Mutants of a minibinder against 4a-hydroxytetrahydrobiopterin dehydratase

The target is 4a-hydroxytetrahydrobiopterin dehydratase from Aquificaceae.

Target sequence: MSAEGKPKVYTPEELKSILSELPEWKLQDGYLTREIRLKNFTQVMMLLNAIAYLAEAYWHHPDVCLGFKHMVIKLKTHELDAITERDCILAKEIERLISLYQSRQ

Starting binder, the first incumbent: GEEEEIEEFLRPFIQFLGYIRRMRKAGSRIELSPEFFKELKRRLRRVAIEVEDEELLEEVKEALKELRDFNNEDAEEIFRIVERALRRRRR

Structure prediction before any mutation:
Amino acid sequence: MSAEGKPKVYTPEELKSILSELPEWKLQDGYLTREIRLKNFTQVMMLLNAIAYLAEAYWHHPDVCLGFKHMVIKLKTHELDAITERDCILAKEIERLISLYQSRQ
Amino acid sequence: GEEEEIEEFLRPFIQFLGYIRRMRKAGSRIELSPEFFKELKRRLRRVAIEVEDEELLEEVKEALKELRDFNNEDAEEIFRIVERALRRRRR
């Protein structure tokens, strides 16, 4: 049960269940983290553009590390120093995007 | 050809830099690797040679200002490469 007006912070048990649904994601240094290798820089740009659109739509913005063919996506609710339902909702949307993109390669 | 390939790169690139700016203003921590800047420099040298469209080059230059805050020498060189290309075309 989340507090009124605050995003739900997950219990360890709930987080384990969420991670089982997102096998390509891991907990690292308090972040829900996804690392992806891409074919070229155009794909890095297009993926970031799509993620930024989702971030605006959900009003929740991930931290991102960008290489030329590589991206690390990191999600945390910084004001609570915790992983909340907002992080997990966005992680699922991002994973749908990544999976759809990779299935067409 | 090559001009078509370069233009297909530039519009997404301008948008990409715009989204980086917005995400950072929203509190996102964005990190760019050293190889990111090195490879970008190589591509923008081609842009500076091959792109004749002054308006597009100006848009690219404005977008590149976002990268100057990353305190990387390649980012400054990239900006100057495009700036010099613009000056040559404006005579």

Every structure and every effect on binding described here is computed by a model that predicts interfaces and judges them; none is measured.

What happens when the first mutant combines p.Phe16Leu, p.Ser33Pro and p.Leu40Ile? In the incumbent, binder Phe16, on the first helix, packs against target Phe41, Met45, Leu48 and Leu66. Binder Ser33 pairs backbone to backbone with target Leu66, while binder Leu40 only grazes target Phe41.
Prediction: the mutant is predicted to bind more weakly, so the incumbent stays. Leu16 keeps only Met45 and Leu48, and Ile40 now packs on Phe41. Pro33 touches Leu66 but loses the backbone pairing, probably because proline has no backbone NH to offer.

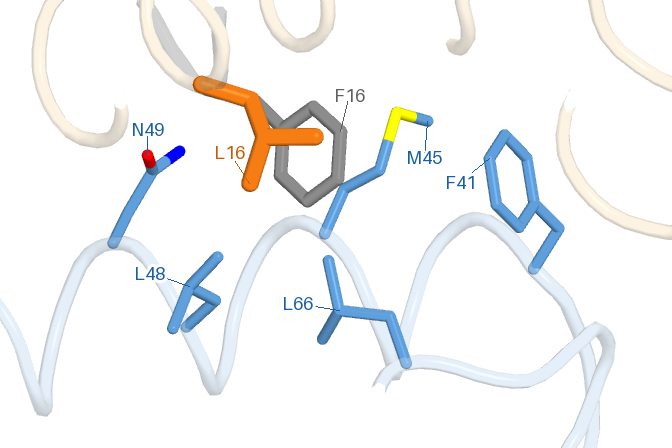
Binder p.Phe16Leu beside target Phe41, Met45, Leu48, Asn49 and Leu66, with the old side chain gray, the new one orange and the target blue. Dashes in these pictures mark polar contacts in a single prediction; the discussion ignores those that don't recur across predictions.

Would a smaller side chain at 16 and a charge at 23 suit the site? This mutant carries p.Phe16Val and p.Met23Arg. Binder Met23, further along the same helix, packs on target Leu48, Ala52 and Pro62.
Prediction: the pair is expected to reduce affinity, and the incumbent is kept. Val16 holds Met45 and Leu48 but not Phe41 or Leu66. Arg23 turns to target His61, with a hydrogen bond, and leaves its three former partners. A likely reason is that a charged side chain replaces a greasy one among nonpolar neighbors.

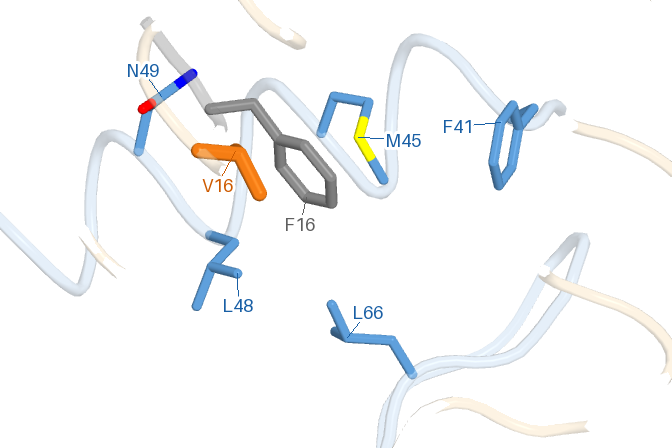
Binder p.Phe16Val beside target Phe41, Met45, Leu48, Asn49 and Leu66.

How does the incumbent respond to p.Phe13Tyr, p.Phe16His and p.Glu31Gln together? Binder Phe13 packs on target Met45. Binder Glu31, on the strand, pairs through its backbone with target Val64 and Leu66 and packs on Cys65.
Prediction: this mutant is predicted to bind much more weakly, and it is dropped. Tyr13 shifts to target Phe41 and Phe68, His16 retains only Met45, and Gln31 keeps its backbone pairing but not Cys65. The smaller, more polar ring at 16 probably fills the greasy patch less well, though the three mutations cannot be separated.

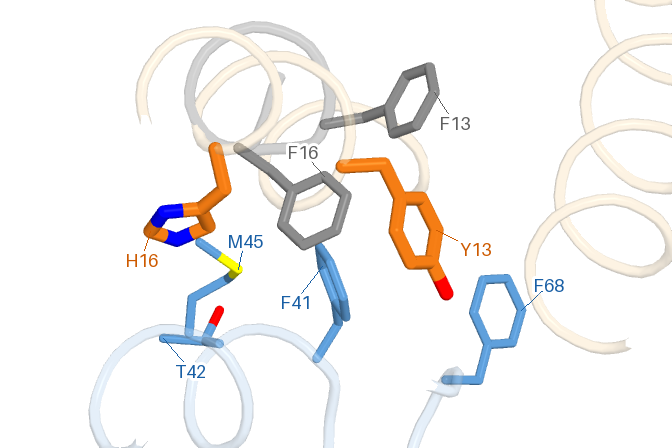
Binder p.Phe16His and p.Phe13Tyr near target Phe41, Thr42, Met45 and Phe68, with the old binder laid onto the new pose.

Can the binder absorb p.Phe13Leu, p.Arg29Lys and p.Arg68Gly? Binder Arg29, on the strand, has backbone hydrogen bonds to target Asp63 and Val64, and also packs on Asp63. Binder Arg68, on the third helix, has no steady contact with the target.
Prediction: affinity is expected to fall, leaving the incumbent in place. Yet Leu13 still packs on Met45, Lys29 repeats every contact of Arg29, and binder Ser33 gains a side-chain hydrogen bond to the backbone of Leu66. The contacts do not explain the loss; glycine's tendency to loosen helices may contribute.

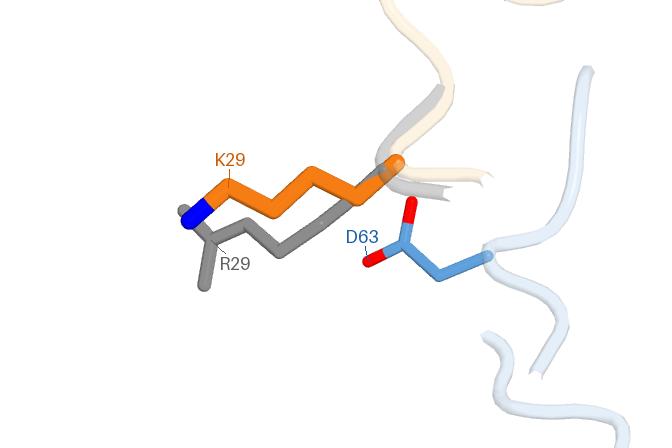
Binder p.Arg29Lys beside target Asp63.

What if two aromatic rings shrink at once, through p.Phe16Leu and p.Phe36Ala? Binder Phe36, on the second helix, packs on target Phe41, as does binder Phe16.
Prediction: the mutant is predicted to bind more weakly than the incumbent, which is retained. Leu16 reaches Met45, Leu48 and Asn49 but not Phe41 or Leu66. Ala36 still touches Phe41 and adds Gly67, while binder Phe9 loses its contact with Phe41. Less aromatic bulk around Phe41 is a plausible cause.

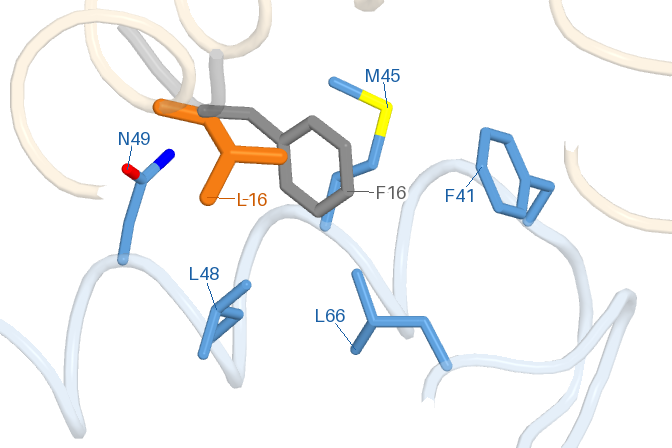
Binder p.Phe16Leu beside target Phe41, Met45, Leu48, Asn49 and Leu66.

Do flexible aliphatic side chains serve as well as phenylalanine near the start of the helix? The mutations are p.Phe9Leu and p.Phe13Met. Binder Phe9 packs on target Phe41 and Met45; binder Phe13 packs on Met45.
Prediction: the change is expected to reduce affinity, and the incumbent remains. Met13 keeps Met45, but Leu9 moves to target Thr42 and gives up both earlier partners. Leucine's smaller, non-aromatic side chain probably covers the patch less fully.

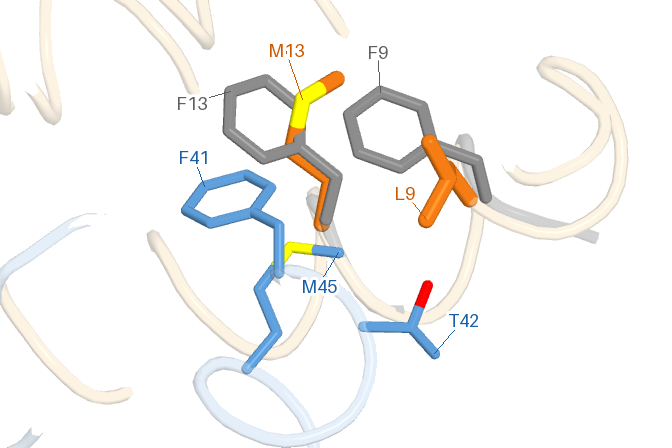
Binder p.Phe9Leu and p.Phe13Met beside target Phe41, Thr42 and Met45.

Is a ring at 16 enough if it carries a hydroxyl? This mutant has p.Phe16Tyr with p.Glu39Ile. Binder Glu39, on the second helix, packs on target Phe68.
Prediction: binding is predicted to be much weaker, so neither mutation is carried forward. Tyr16 keeps all four of the old contacts and adds target Val44, Ile39 still packs on Phe68, and binder Arg29 gains a salt bridge with Asp63. The contact list does not account for the drop; the polar hydroxyl may sit poorly among nonpolar side chains.

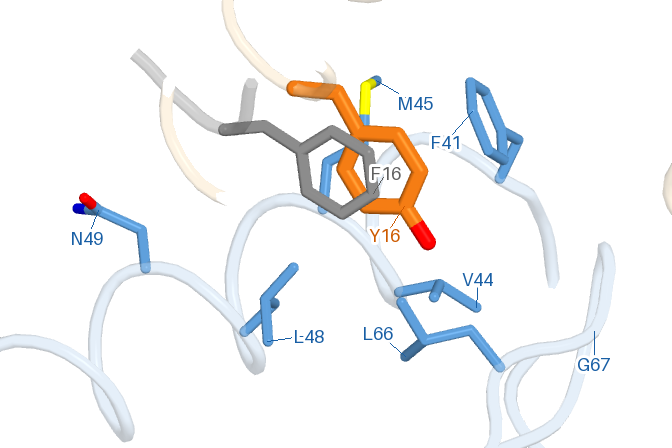
Binder p.Phe16Tyr beside target Phe41, Val44, Met45, Leu48, Asn49, Leu66 and Gly67.

What do two added lysines do? The mutant combines p.Phe13Lys, p.Phe16Tyr and p.Leu32Lys. Binder Leu32, on the strand, packs on target Leu66, and Phe13 on Met45.
Prediction: the mutant is expected to have far lower affinity, and the incumbent stands. The model cannot place this binder reliably, so its new contacts cannot be read. Two positive charges in place of greasy side chains are a likely contributor.

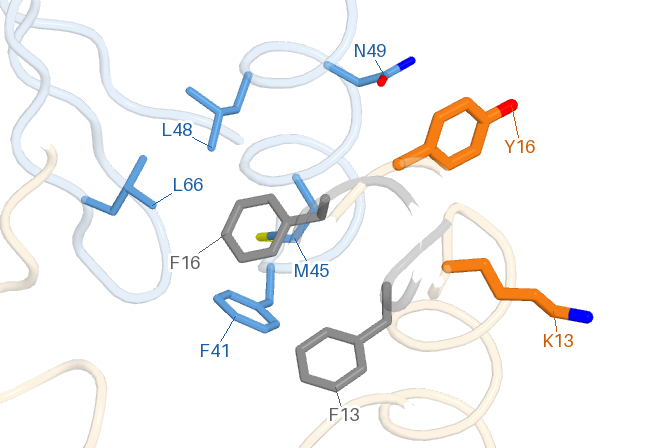
Binder p.Phe16Tyr and p.Phe13Lys near target Phe41, Met45, Leu48, Asn49 and Leu66.

Could p.Phe16Val work beside p.Glu39Thr? The incumbent's Phe16 spans target Phe41, Met45, Leu48 and Leu66, and its Glu39 lies against Phe68.
Prediction: this mutant is predicted to bind more weakly, and the search returns to the incumbent. Val16 keeps Phe41 and Met45 only; Thr39 still packs on Phe68, and binder Gln15 picks up Met45. Valine is probably too small to span what phenylalanine covers.

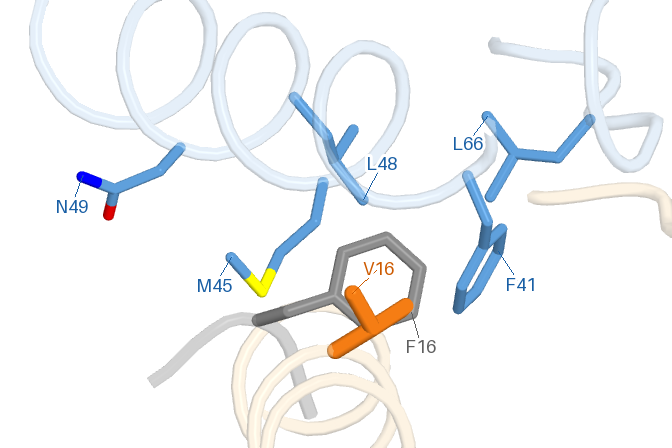
Binder p.Phe16Val beside target Phe41, Met45, Leu48, Asn49 and Leu66.

What follows from p.Phe16Tyr together with p.Met23Ser? Binder Met23 fills the space beside target Leu48, Ala52 and Pro62.
Prediction: affinity is expected to drop, with the incumbent unchanged. Tyr16 holds only Met45, and Ser23 merely brushes Ala52. Contacts nearby also go: binder Ala26 with His61, the Ser28 side chain with the backbone of Pro62, and the Arg29 backbone with Asp63. Serine is small and polar, so it probably cannot replace methionine's greasy reach.

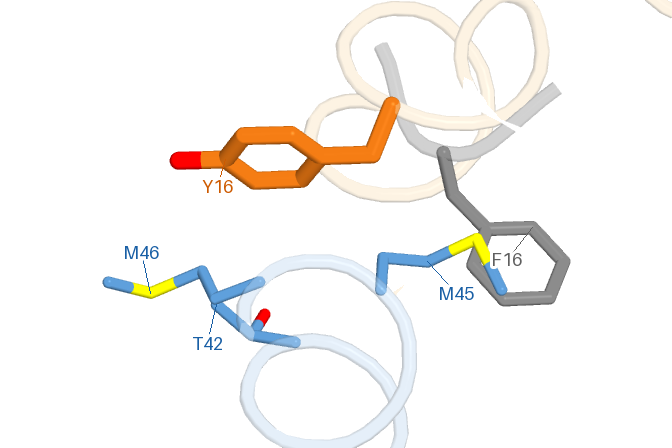
Binder p.Phe16Tyr near target Thr42, Met45 and Met46, with the old binder laid onto the new pose.

Can a long charged chain stand in for the ring at 16? Here p.Phe16Lys is joined by p.Arg43Tyr. Binder Arg43, on the second helix, packs on target Phe68.
Prediction: the mutant is predicted to bind more weakly; the incumbent is kept. Lys16 touches Met45 alone, and Tyr43 has no steady partner on the target. Binder Ile20 and Ile30 gain contacts with Met45 and Leu66, without an overall benefit. A charge facing a greasy patch is the likely problem.

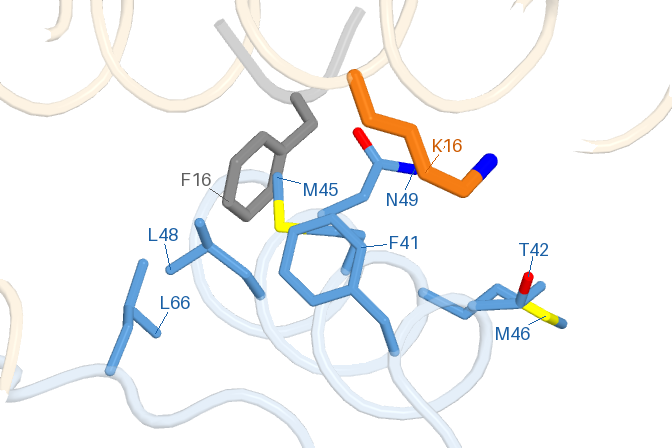
Binder p.Phe16Lys beside target Phe41, Thr42, Met45, Met46, Leu48, Asn49 and Leu66.

Does more grease on the strand help? This mutant carries p.Gln15Asn, p.Ser28Lys and p.Ile30Phe. Binder Gln15 grazes target Asn49, the Ser28 side chain hydrogen-bonds to the backbone of Pro62, and Ile30 grazes Val64 and Leu66.
Prediction: affinity is expected to be lower, and the incumbent holds. Phe30 packs on Leu48 and Leu66, but Lys28 swaps its hydrogen bond for packing on His61, and Asn15 has no steady contact. Binder Tyr19, Met23 and Ala26 each lose a contact too, so the larger ring may disturb its neighbors.

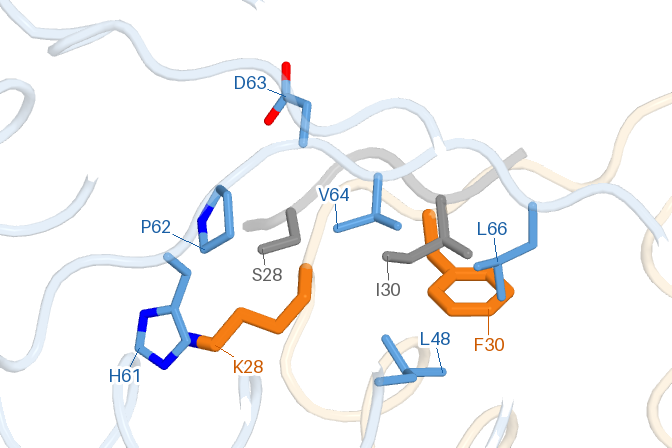
Binder p.Ile30Phe and p.Ser28Lys beside target Leu48, His61, Pro62, Asp63, Val64 and Leu66.

How tolerant is the first helix of p.Phe9Tyr, p.Pro12Gly and p.Phe13Leu? Binder Phe9 packs on target Phe41 and Met45, Phe13 packs on Met45, and Pro12 lightly touches Met45 and Asn49.
Prediction: the mutant is predicted to bind more weakly, so the incumbent survives. Tyr9 and Leu13 preserve their predecessors' contacts, while Gly12 loses the touch on Asn49. That small change hardly explains the result; glycine's added backbone freedom may play a part.

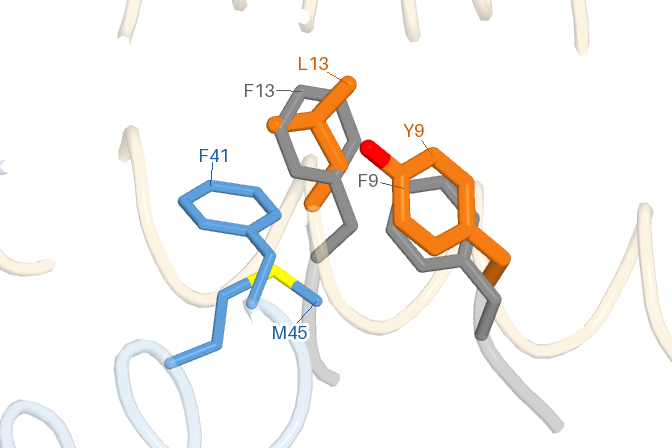
Binder p.Phe9Tyr and p.Phe13Leu beside target Phe41 and Met45.

What if p.Phe16Val comes with p.Tyr19Phe and p.Arg43Met? Binder Tyr19 packs on target Asn49 and Ala52, one helical turn beyond Phe16.
Prediction: this combination is expected to reduce affinity and is not carried forward. Val16 is left with Met45, Phe19 keeps Asn49 but not Ala52, and Met43 has no steady contact. The smaller side chain at 16 probably leaves part of the patch uncovered.

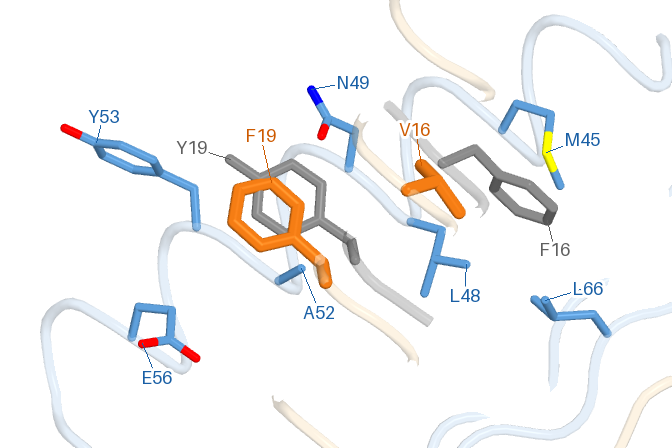
Binder p.Phe16Val and p.Tyr19Phe near target Met45, Leu48, Asn49, Ala52, Tyr53, Glu56 and Leu66.

Would the strand accept a greasy residue at 31? The mutations are p.Phe16Tyr, p.Glu31Leu and p.Arg43Tyr. Binder Glu31 pairs with target Val64 and Leu66 through its backbone and packs on Cys65.
Prediction: the mutant is predicted to bind much more weakly, and the incumbent continues. Leu31 keeps all of Glu31's contacts and Tyr43 keeps Phe68, but Tyr16 retains only Met45. Contacts to His61, Pro62 and Asp63 are also lost. The polar hydroxyl at 16 may again be unwelcome, though three mutations are mixed here.

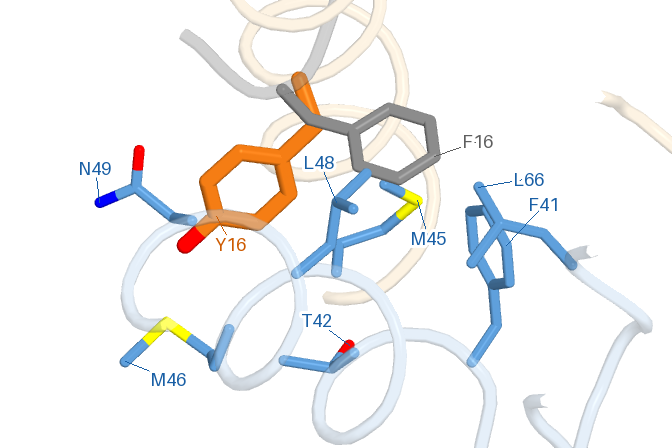
Binder p.Phe16Tyr beside target Phe41, Thr42, Met45, Met46, Leu48, Asn49 and Leu66.

What do p.Ala26Gly and p.Arg29Lys do together? Binder Ala26, at the end of the first helix, packs on target His61. Arg29 holds Asp63 and Val64 through its backbone and packs on Asp63.
Prediction: the mutant is predicted to bind more tightly and becomes the incumbent. Gly26 makes a backbone hydrogen bond to His61, Lys29 keeps all of Arg29's contacts, and binder Glu4 gains a hydrogen bond to Thr42. Glycine's lack of a side chain may ease the backbone's approach to His61, but the pair was not separated.

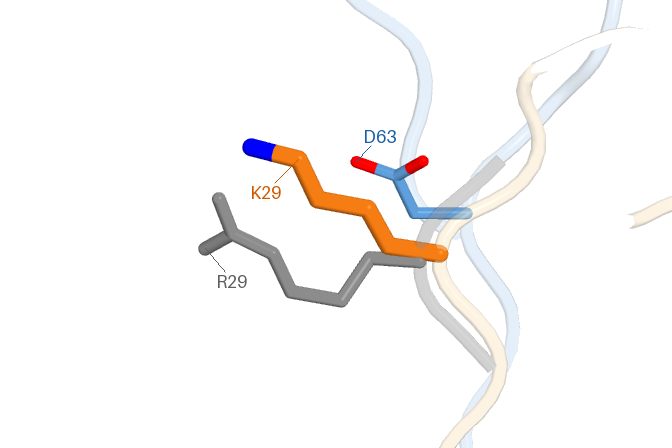
Binder p.Arg29Lys beside target Asp63.

Building on that incumbent, what do p.Gly1Val, p.Glu4Gly and p.Leu40Ile bring? Binder Gly1 is free of the target, Glu4 hydrogen-bonds to Thr42, and Leu40 lightly touches Phe68.
Prediction: affinity is expected to fall, so the incumbent with Gly26 and Lys29 remains. Val1 is still free, and Ile40 packs on Phe41 and Phe68. Gly4 has no side chain to replace glutamate's hydrogen bond, a probable part of the loss. Binder Phe13 also loses Met45, and Glu35 its hydrogen bond to the backbone of Phe68.

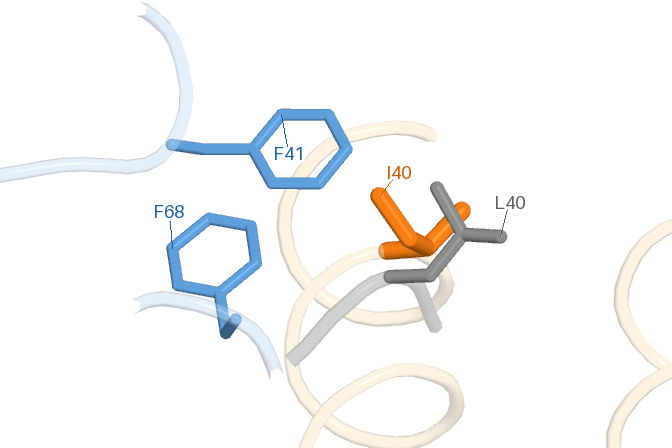
Binder p.Leu40Ile beside target Phe41 and Phe68.

Finally, what happens with p.Tyr19Ala, p.Arg43Thr and p.Ile49Arg? Binder Tyr19 packs on target Asn49 and Ala52, Arg43 packs on Phe68, and Ile49 has no steady contact.
Prediction: the mutant is predicted to bind more tightly and replaces the incumbent. Ala19 now packs on Leu48, Thr43 only skims Phe68, and Arg49 remains off the target. Fewer contacts at 19 and 43 do not explain the gain; relief of crowding by the small alanine is possible, but no single mutation can be credited.

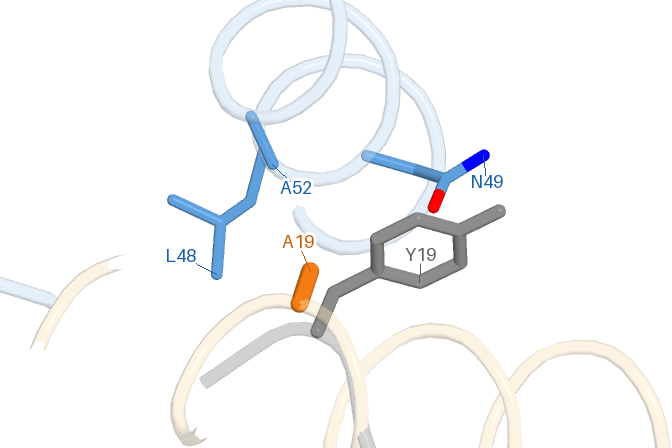
Binder p.Tyr19Ala beside target Leu48, Asn49 and Ala52.

This last mutant is the best overall, predicted to bind far more tightly than the starting binder. It carries p.Tyr19Ala, p.Ala26Gly, p.Arg29Lys, p.Arg43Thr and p.Ile49Arg.

Final binder: GEEEEIEEFLRPFIQFLGAIRRMRKGGSKIELSPEFFKELKRTLRRVAREVEDEELLEEVKEALKELRDFNNEDAEEIFRIVERALRRRRR

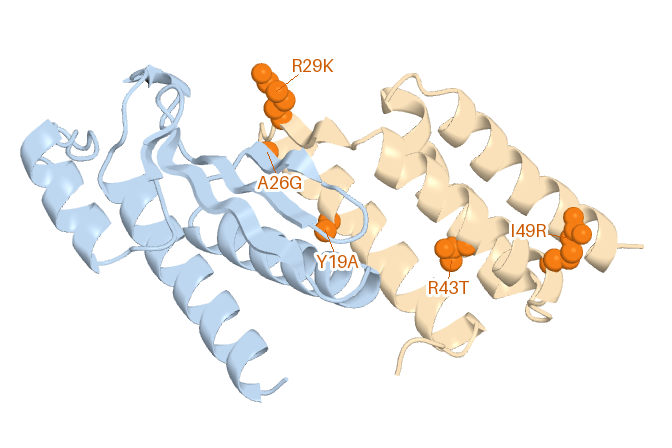
The whole final complex, with the target pale blue, the binder pale orange and the side chains that differ from the start shown as orange spheres.

What does this target want from a binder? The predictions favor a greasy, aromatic face on the first helix. Phe16 is central: leucine, valine, histidine, tyrosine and lysine all appear in weaker mutants, though always with other mutations. Phe9 and Phe13 support it against target Phe41 and Met45, with Phe36 adding to Phe41. Met23 suits Leu48, Ala52 and Pro62 better than arginine or serine seems to, again in mixed company. Position 19 can be small.

On the strand, the predictions favor keeping the backbone pairing of residues 29, 31 and 33 with target Asp63 to Leu66. Lysine works at 29, glutamate is the safer choice at 31, and proline is a risk at 33. Leu32 adds grease against Leu66. Nearby, Gly26 and Ser28 offer hydrogen bonds to His61 and Pro62, while Glu35 and Glu39 attend to Phe68. Above all, avoid placing charge or extra polarity in the greasy patch, and do not judge a mutation by its number of contacts alone.